The surface this antibody Fv covers on a Gemmiger sortase is made of a short helix, several strands and the loops around them, with acidic side chains scattered among nonpolar ones.

Target: MMRRILRTLGGVLLACGLALAGHNQQQDAAAVRASQTLVRCYTAPTAAPNADTTQGVLELPTLGLTLPVQPACTPETLQNGPCRQFGSAAQGDLVVAGHNYRSQFGKLDRLCAGDAVTFTAGDAVYAYTVQTLRVVTPDTDLQGEAPLVLYTCTDSGAERLAVFCDRQG

Starting binder: VH: EVQLVESGGGLVQPDGSLRLSCAVSGYTFSSPYSINWIRQAPGKGLEWVASVVATSDKQYNPSVKGRITISRDDSKNTFYLQMNSLRAEDTAVYYCARMPPWPRDKEKDVWGQGTLVTVSS VL: DIQLTQSPSSLSASVGDRVTITCRASQSVGFWGHNLLNWYQQKPGKAPKLLIYAASKLQSGVPSRFSGSGSGTDFTLTISSLQPEDFATYYCQQTLKTPYTFGQGTKVEIK

Predicted starting complex, target first:
Amino acid sequence: MMRRILRTLGGVLLACGLALAGHNQQQDAAAVRASQTLVRCYTAPTAAPNADTTQGVLELPTLGLTLPVQPACTPETLQNGPCRQFGSAAQGDLVVAGHNYRSQFGKLDRLCAGDAVTFTAGDAVYAYTVQTLRVVTPDTDLQGEAPLVLYTCTDSGAERLAVFCDRQG
Amino acid sequence: EVQLVESGGGLVQPDGSLRLSCAVSGYTFSSPYSINWIRQAPGKGLEWVASVVATSDKQYNPSVKGRITISRDDSKNTFYLQMNSLRAEDTAVYYCARMPPWPRDKEKDVWGQGTLVTVSS
Amino acid sequence: DIQLTQSPSSLSASVGDRVTITCRASQSVGFWGHNLLNWYQQKPGKAPKLLIYAASKLQSGVPSRFSGSGSGTDFTLTISSLQPEDFATYYCQQTLKTPYTFGQGTKVEIK
Repeated sequence: MMRRILRTLGGVLLACGLALAGHNQQQDAAAVRASQTLVRCYTAPTAAPNADTTQGVLELPTLGLTLPVQPACTPETLQNGPCRQFGSAAQGDLVVAGHNYRSQFGKLDRLCAGDAVTFTAGDAVYAYTVQTLRVVTPDTDLQGEAPLVLYTCTDSGAERLAVFCDRQG
Repeated sequence: EVQLVESGGGLVQPDGSLRLSCAVSGYTFSSPYSINWIRQAPGKGLEWVASVVATSDKQYNPSVKGRITISRDDSKNTFYLQMNSLRAEDTAVYYCARMPPWPRDKEKDVWGQGTLVTVSS
Repeated sequence: DIQLTQSPSSLSASVGDRVTITCRASQSVGFWGHNLLNWYQQKPGKAPKLLIYAASKLQSGVPSRFSGSGSGTDFTLTISSLQPEDFATYYCQQTLKTPYTFGQGTKVEIK
């Protein structure tokens, strides 16, 4: 009786794990499609000028990523790609949040000091280098800590991984 | 300091149209803050109507979708709520409010004093 | 849509009383380590005023007798010692997803 209960519980847990993995892959694929659409919109010849640099395209060459930065964060916009929580590239206090999908910010931990980061808003190009990575809490105030901060939530939601980037001249 | 002043309310006949204005001072459109329209029918509770963040992220309550459009004029630092095909149930005080982005920071919400819209035959 | 149900709909209390108002969401409002639930106070003829954000964080300038608690779907606003200026209607609001719904309100009256 004990072994049958343990086998049944193990089978249920495995099935739940497989179903959750399938669901997560569908969400990641939908996010890739949404992000690609936004990148196309932000780079289209008819795109509105972005003089305040609040939206644009983020490039992380070390990770092989080209991602949109949407002009504002909500739980809903985060499903589509990275978004601006605060600041702007022009003001030197840009904070960008992204979901921990591997096609978005799930690989931020692979960045090292000196890695290049580029943000392009219309004709304006902002070049940065990664300075440091830190694990922070959800309540940590990231505003003004660096010219560009990229961050994502860990799987538990209990902590955030933040990447602090300085401007290249 | 940020201040919001609503205007454009008044009496309108059913199926009519009205445009509300929310004039904003001390706020730049480069900020990630949202402008929200919230209404309150006489003697009733609060109902969120619409919001806009930056230039393109507009959201509407399904109860008003298709009849109400939010827009902005950066040169006048003003947000608009265009209301069409008005019904008696749209009678309410309409507030505009500036709210911090998510995650919410320590800055206060800023609310206007409201403008009354009455839809009456 | 996320429905918010407040309880009670109204109450009568005396100055100095402890007042507790509950808000129940039809689904969890948790996101990235926060509970996206606000509490507002509204006096007659005035715009609402934010008291509590993220379920438990006190807004700047709000007296410490106000507190919020709860997580997931069940939330509570507490006034530890009711003052004359606290007679008002109180609303909860979720900001997890549109429409950003409010509770129906709880009117607090002097006994």

All structures and outcomes here are computed, not measured. Binder residues are marked VH or VL and numbered sequentially along each chain; unmarked residues are the target's. Each candidate is compared with the reference, the best design so far.

Would you expect VH P32→Y, VH Y33→L and VL W32→K together to destabilise the complex? VH P32 rests on R84 and Q85, and VH Y33 has no steady contact. VL W32 nestles among L78, G98, H99 and Y151 to C153, with a backbone hydrogen bond to R160.

Result: No, predicted stability stays about the same, and the starting design remains the reference. The binder docks differently, however, with the lysine against D109 and the leucine against Q131, so this says little about what the original site tolerates.

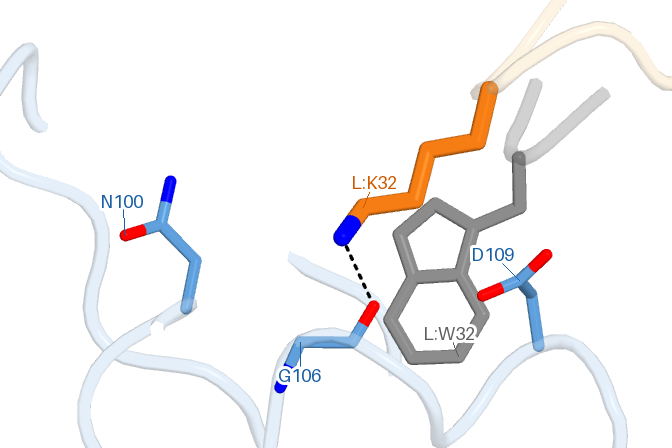
VL W32→K near N100, G106 and D109, the old binder laid onto the new pose, with the old side chain gray, the new orange and target residues blue. The close-ups each come from a single predicted structure, whose polar contacts are dashed; the description keeps to bonds found in a majority of the models.

Is VH V53→I, in CDR-H2, a help, a hindrance or neither? The valine lies against A72.

Result: A predicted help, and this becomes the reference. Isoleucine keeps that contact, and VH W102 gains a backbone hydrogen bond with C73. The extra carbon may seat the loops more snugly.

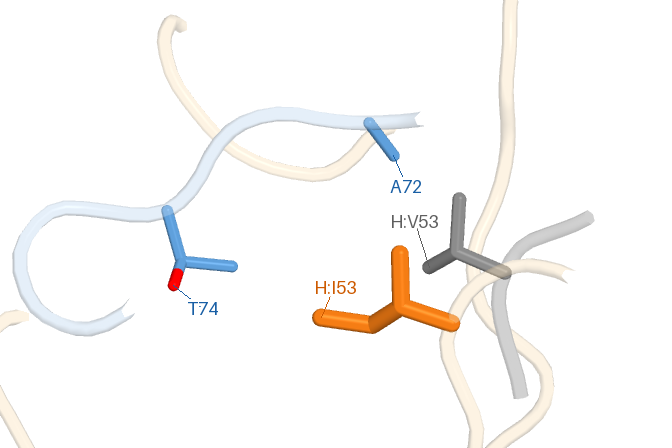
VH V53→I beside A72 and T74.

What does VL T98→A do to the strength of the complex? This CDR-L3 threonine hydrogen-bonds to E76 through both backbone and side chain.

Result: It weakens the modelled complex greatly and is dropped. Alanine keeps only the backbone bond, and VH W102 loses its bond with C73. The hydroxyl probably matters as a partner for the glutamate's carboxylate.

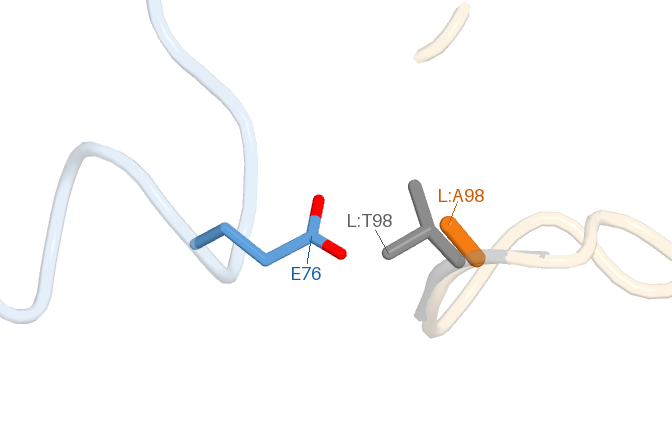
VL T98→A beside E76.

Does the VH D57→Y variant bind more tightly or more loosely than the reference? The aspartate only grazes T77.

Result: More tightly, by prediction, so it takes over as the reference. Tyrosine lies against A72 and T77, while VH W102 exchanges its C73 hydrogen bond for one to Q85 and loses its packing on P75. An uncharged ring plausibly covers this patch better than a short carboxylate.

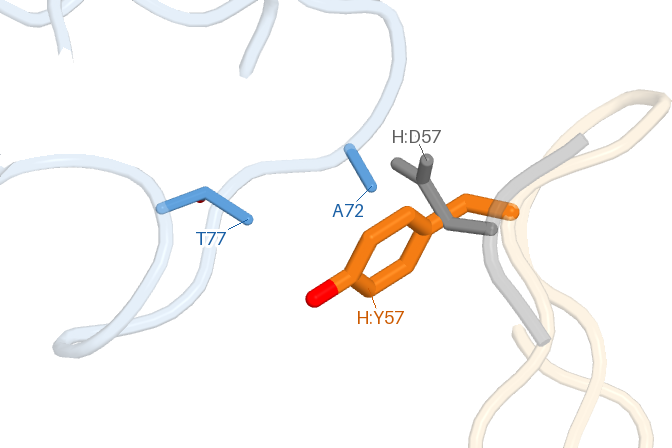
VH D57→Y with A72 and T77, the old binder laid onto the new pose.

How would you rate VH Y57→L, VL H34→Y and VL L36→F together? VH Y57 covers A72 and T77, VL H34 touches P138 and hydrogen-bonds to R160, and VL L36 now just brushes P75.

Result: Beneficial in the prediction, and all three enter the reference. The leucine meets P71, the phenylalanine presses on P75, and the tyrosine both touches P138 and hydrogen-bonds to its backbone. VH S31 gains bonds to G87 and Q143, though VH I53 leaves A72. Better coverage of the prolines may explain the gain, but no single mutation can take the credit.

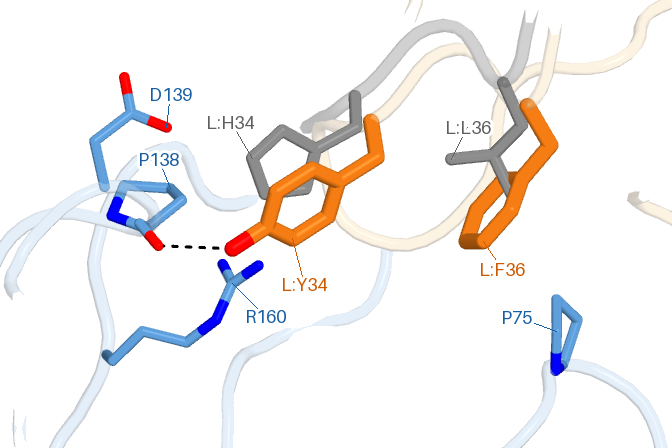
VL H34→Y and VL L36→F with P75, P138, D139 and R160.

Does VH K106→N enhance binding? This CDR-H3 lysine forms a salt bridge with D141.

Result: No, predicted binding is essentially unaltered, and the reference stands. Asparagine finds no steady partner. The bridge seems dispensable, perhaps because VH R104 also pairs with D141.

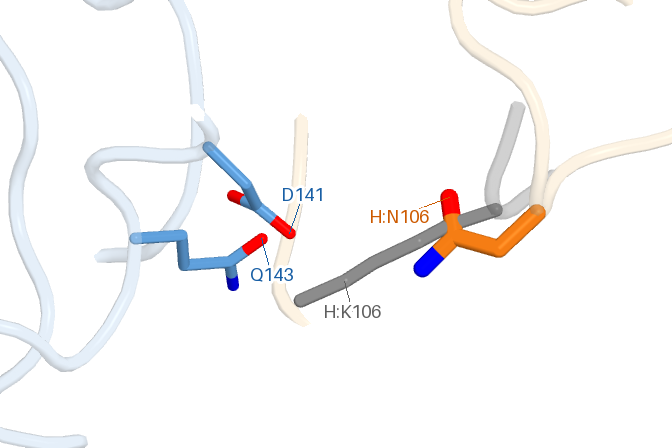
VH K106→N near D141 and Q143.

Would you expect VH L57→F, VH P101→G and VL F36→L to destabilise the complex? VH L57 touches P71, VH P101 skims A72, C73 and T74, and VL F36 rests on P75.

Result: Yes, the predicted loss is large, and the candidate is discarded. It has no reliable docking arrangement from which to read contacts. Glycine may loosen CDR-H3 where proline stiffened it, but the three effects cannot be separated.

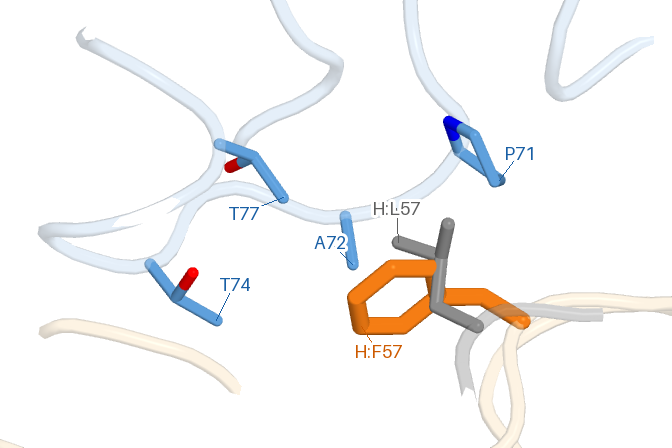
VH L57→F near P71, A72, T74 and T77.

What is your verdict on VL L96→Y: help, hindrance or neither? The leucine sits against P75.

Result: Neither, really, in the model, so leucine stays. Tyrosine also sits against P75, suggesting that either side chain supplies enough nonpolar surface.

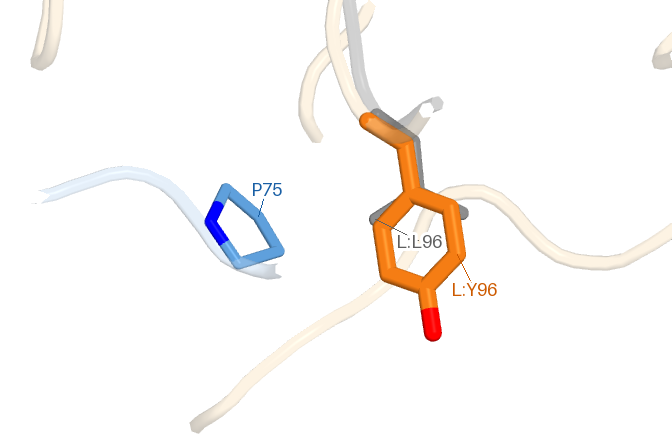
VL L96→Y beside P75.

What do VH S56→N, VL F31→Y and VL K57→R do to the strength of the complex? VH S56 lightly touches Q55 and P71, VL F31 contacts P75 and L78, and VL K57 forms a salt bridge with D139.

Result: They are predicted to weaken it and are not kept. Asparagine stays peripheral, tyrosine holds P75 but loses L78, and arginine scarcely reaches D139. Either loss could be responsible; even conservative swaps can alter the fit.

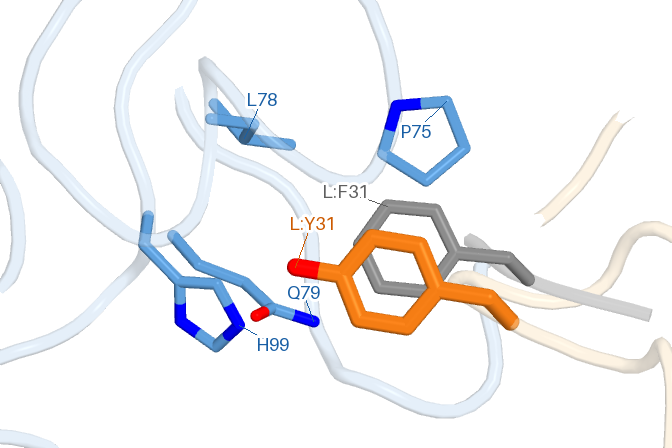
VL F31→Y among P75, L78, Q79 and H99.

Does the VH W102→N variant bind more tightly or more loosely? The tryptophan spans C73, T74, P75, L78 and Q85.

Result: Far more loosely, the prediction says, and tryptophan stays. The model cannot place this binder with confidence. A small polar amide probably cannot replace the broad ring as an anchor beside the helix.

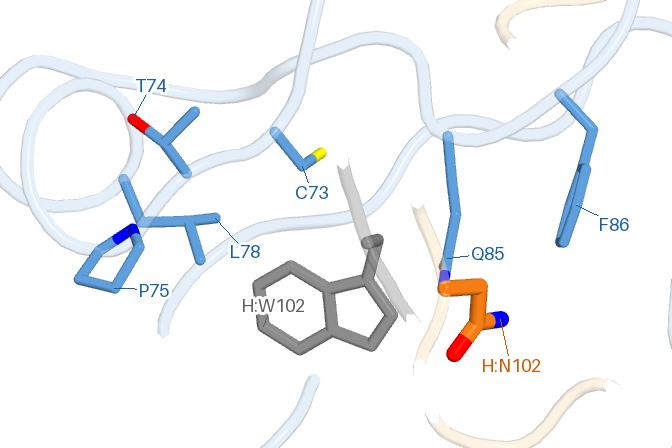
VH W102→N among C73, T74, P75, L78, Q85 and F86.

How would you rate VH R104→V? The arginine lies along F86, forms a salt bridge with D141 and hydrogen-bonds to Q143.

Result: Most likely harmful to predicted binding, so it is set aside. Valine keeps only the F86 contact, and VH S31 loses its bonds to G87 and Q143. Arginine's long, charged side chain appears to support a small polar network.

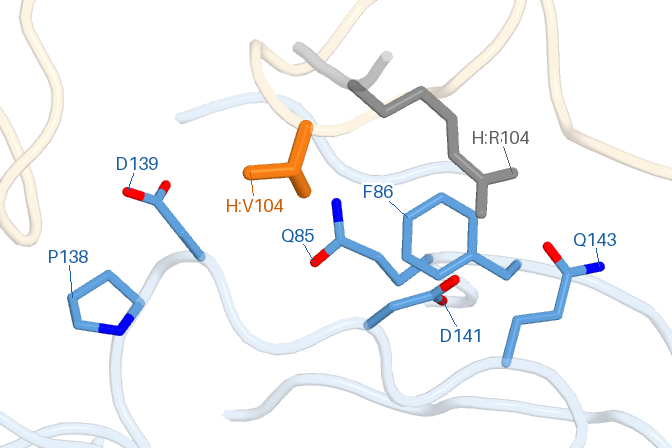
VH R104→V with Q85, F86, P138, D139, D141 and Q143.

Does VH P32→E enhance binding? In the reference, this CDR-H1 proline fits against A72, R84, Q85 and F86.

Result: No, it reduces predicted binding, and proline stays. Glutamate takes over the hydrogen bonds to G87 and Q143 from VH S31, but gives up the proline's packing and brings negative charge close to D93. Both costs probably contribute.

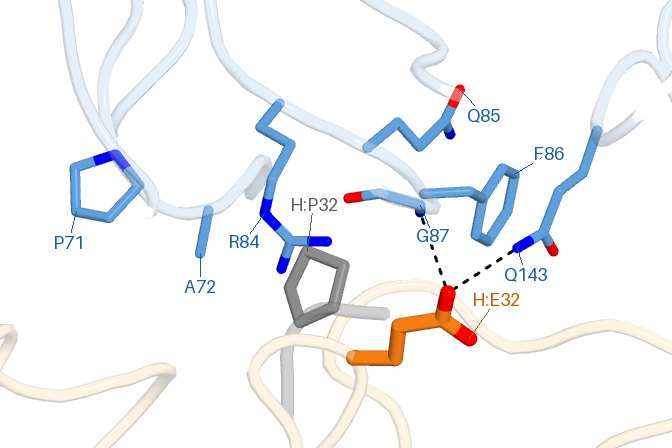
VH P32→E with P71, A72, R84, Q85, F86, G87 and Q143.

Would you expect VH P32→K, VH R104→K and VL Y34→W to destabilise the complex? VH P32 contacts A72 and R84 to F86, VH R104 engages F86, D141 and Q143, and VL Y34 touches and hydrogen-bonds to P138.

Result: Yes, the modelled complex is less stable, and the reference holds. VH K32 reaches F86 and Q143, VH K104 retains only F86, and VL W34 lies against P138 and R160 without the hydrogen bond. The blame cannot be assigned, though positive charge alone does not preserve the D141 bridge here.

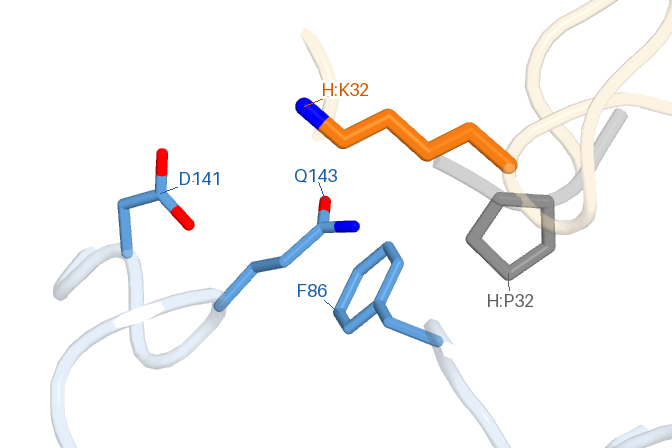
VH P32→K near F86, D141 and Q143, the old binder laid onto the new pose.

Is VH A54→P a help, a hindrance or neither? The alanine rests on P71.

Result: Neither, as computed, so alanine stays. Proline only brushes T54 and P71, while VH I53 and VH P101 pick up contact with A72, which may compensate.

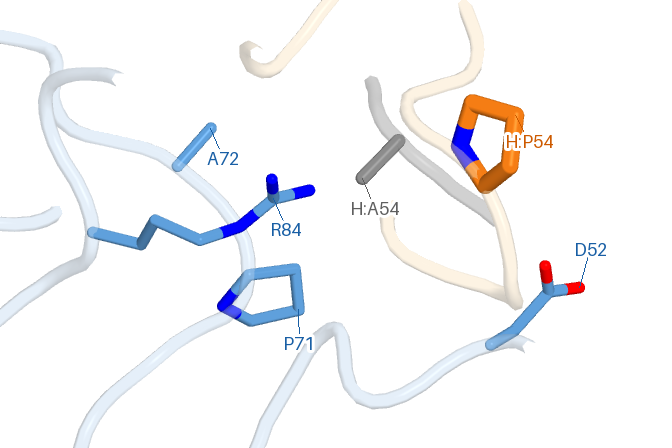
VH A54→P near D52, P71, A72 and R84.

The best design overall carries VH V53→I, VH D57→L (by way of tyrosine), VL H34→Y and VL L36→F. It is predicted to bind far better than the start, with a confidently modelled interface.

Final binder: VH: EVQLVESGGGLVQPDGSLRLSCAVSGYTFSSPYSINWIRQAPGKGLEWVASVIATSLKQYNPSVKGRITISRDDSKNTFYLQMNSLRAEDTAVYYCARMPPWPRDKEKDVWGQGTLVTVSS VL: DIQLTQSPSSLSASVGDRVTITCRASQSVGFWGYNFLNWYQQKPGKAPKLLIYAASKLQSGVPSRFSGSGSGTDFTLTISSLQPEDFATYYCQQTLKTPYTFGQGTKVEIK

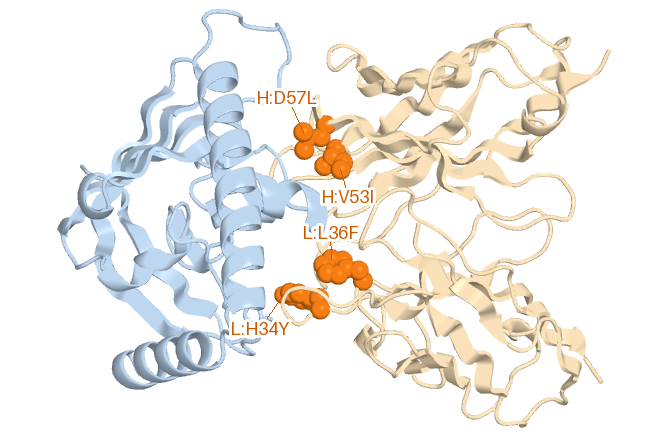
The whole final complex, target pale blue and binder pale orange, with side chains that differ from the start as orange spheres.

For this target, the predictions favor nonpolar cover from P71 to L78: tryptophan at VH 102 above all, isoleucine at VH 53, an uncharged side chain at VH 57, and leucine or tyrosine at VL 96. They also favor a hydroxyl at VL 98 for E76, arginine at VH 104 for F86, D141 and Q143, and proline at VH 32. The VL aromatics F31, Y34 and F36 suit P75, L78 and P138, though they are tested only in combinations, and VL W32 makes broad contact without being shown to be essential.

The models argue against shrinking VH W102, removing the VL T98 hydroxyl, placing an acid near D93 or giving up the VH R104 network. VH 54 and VH 106 appear to leave more room for change.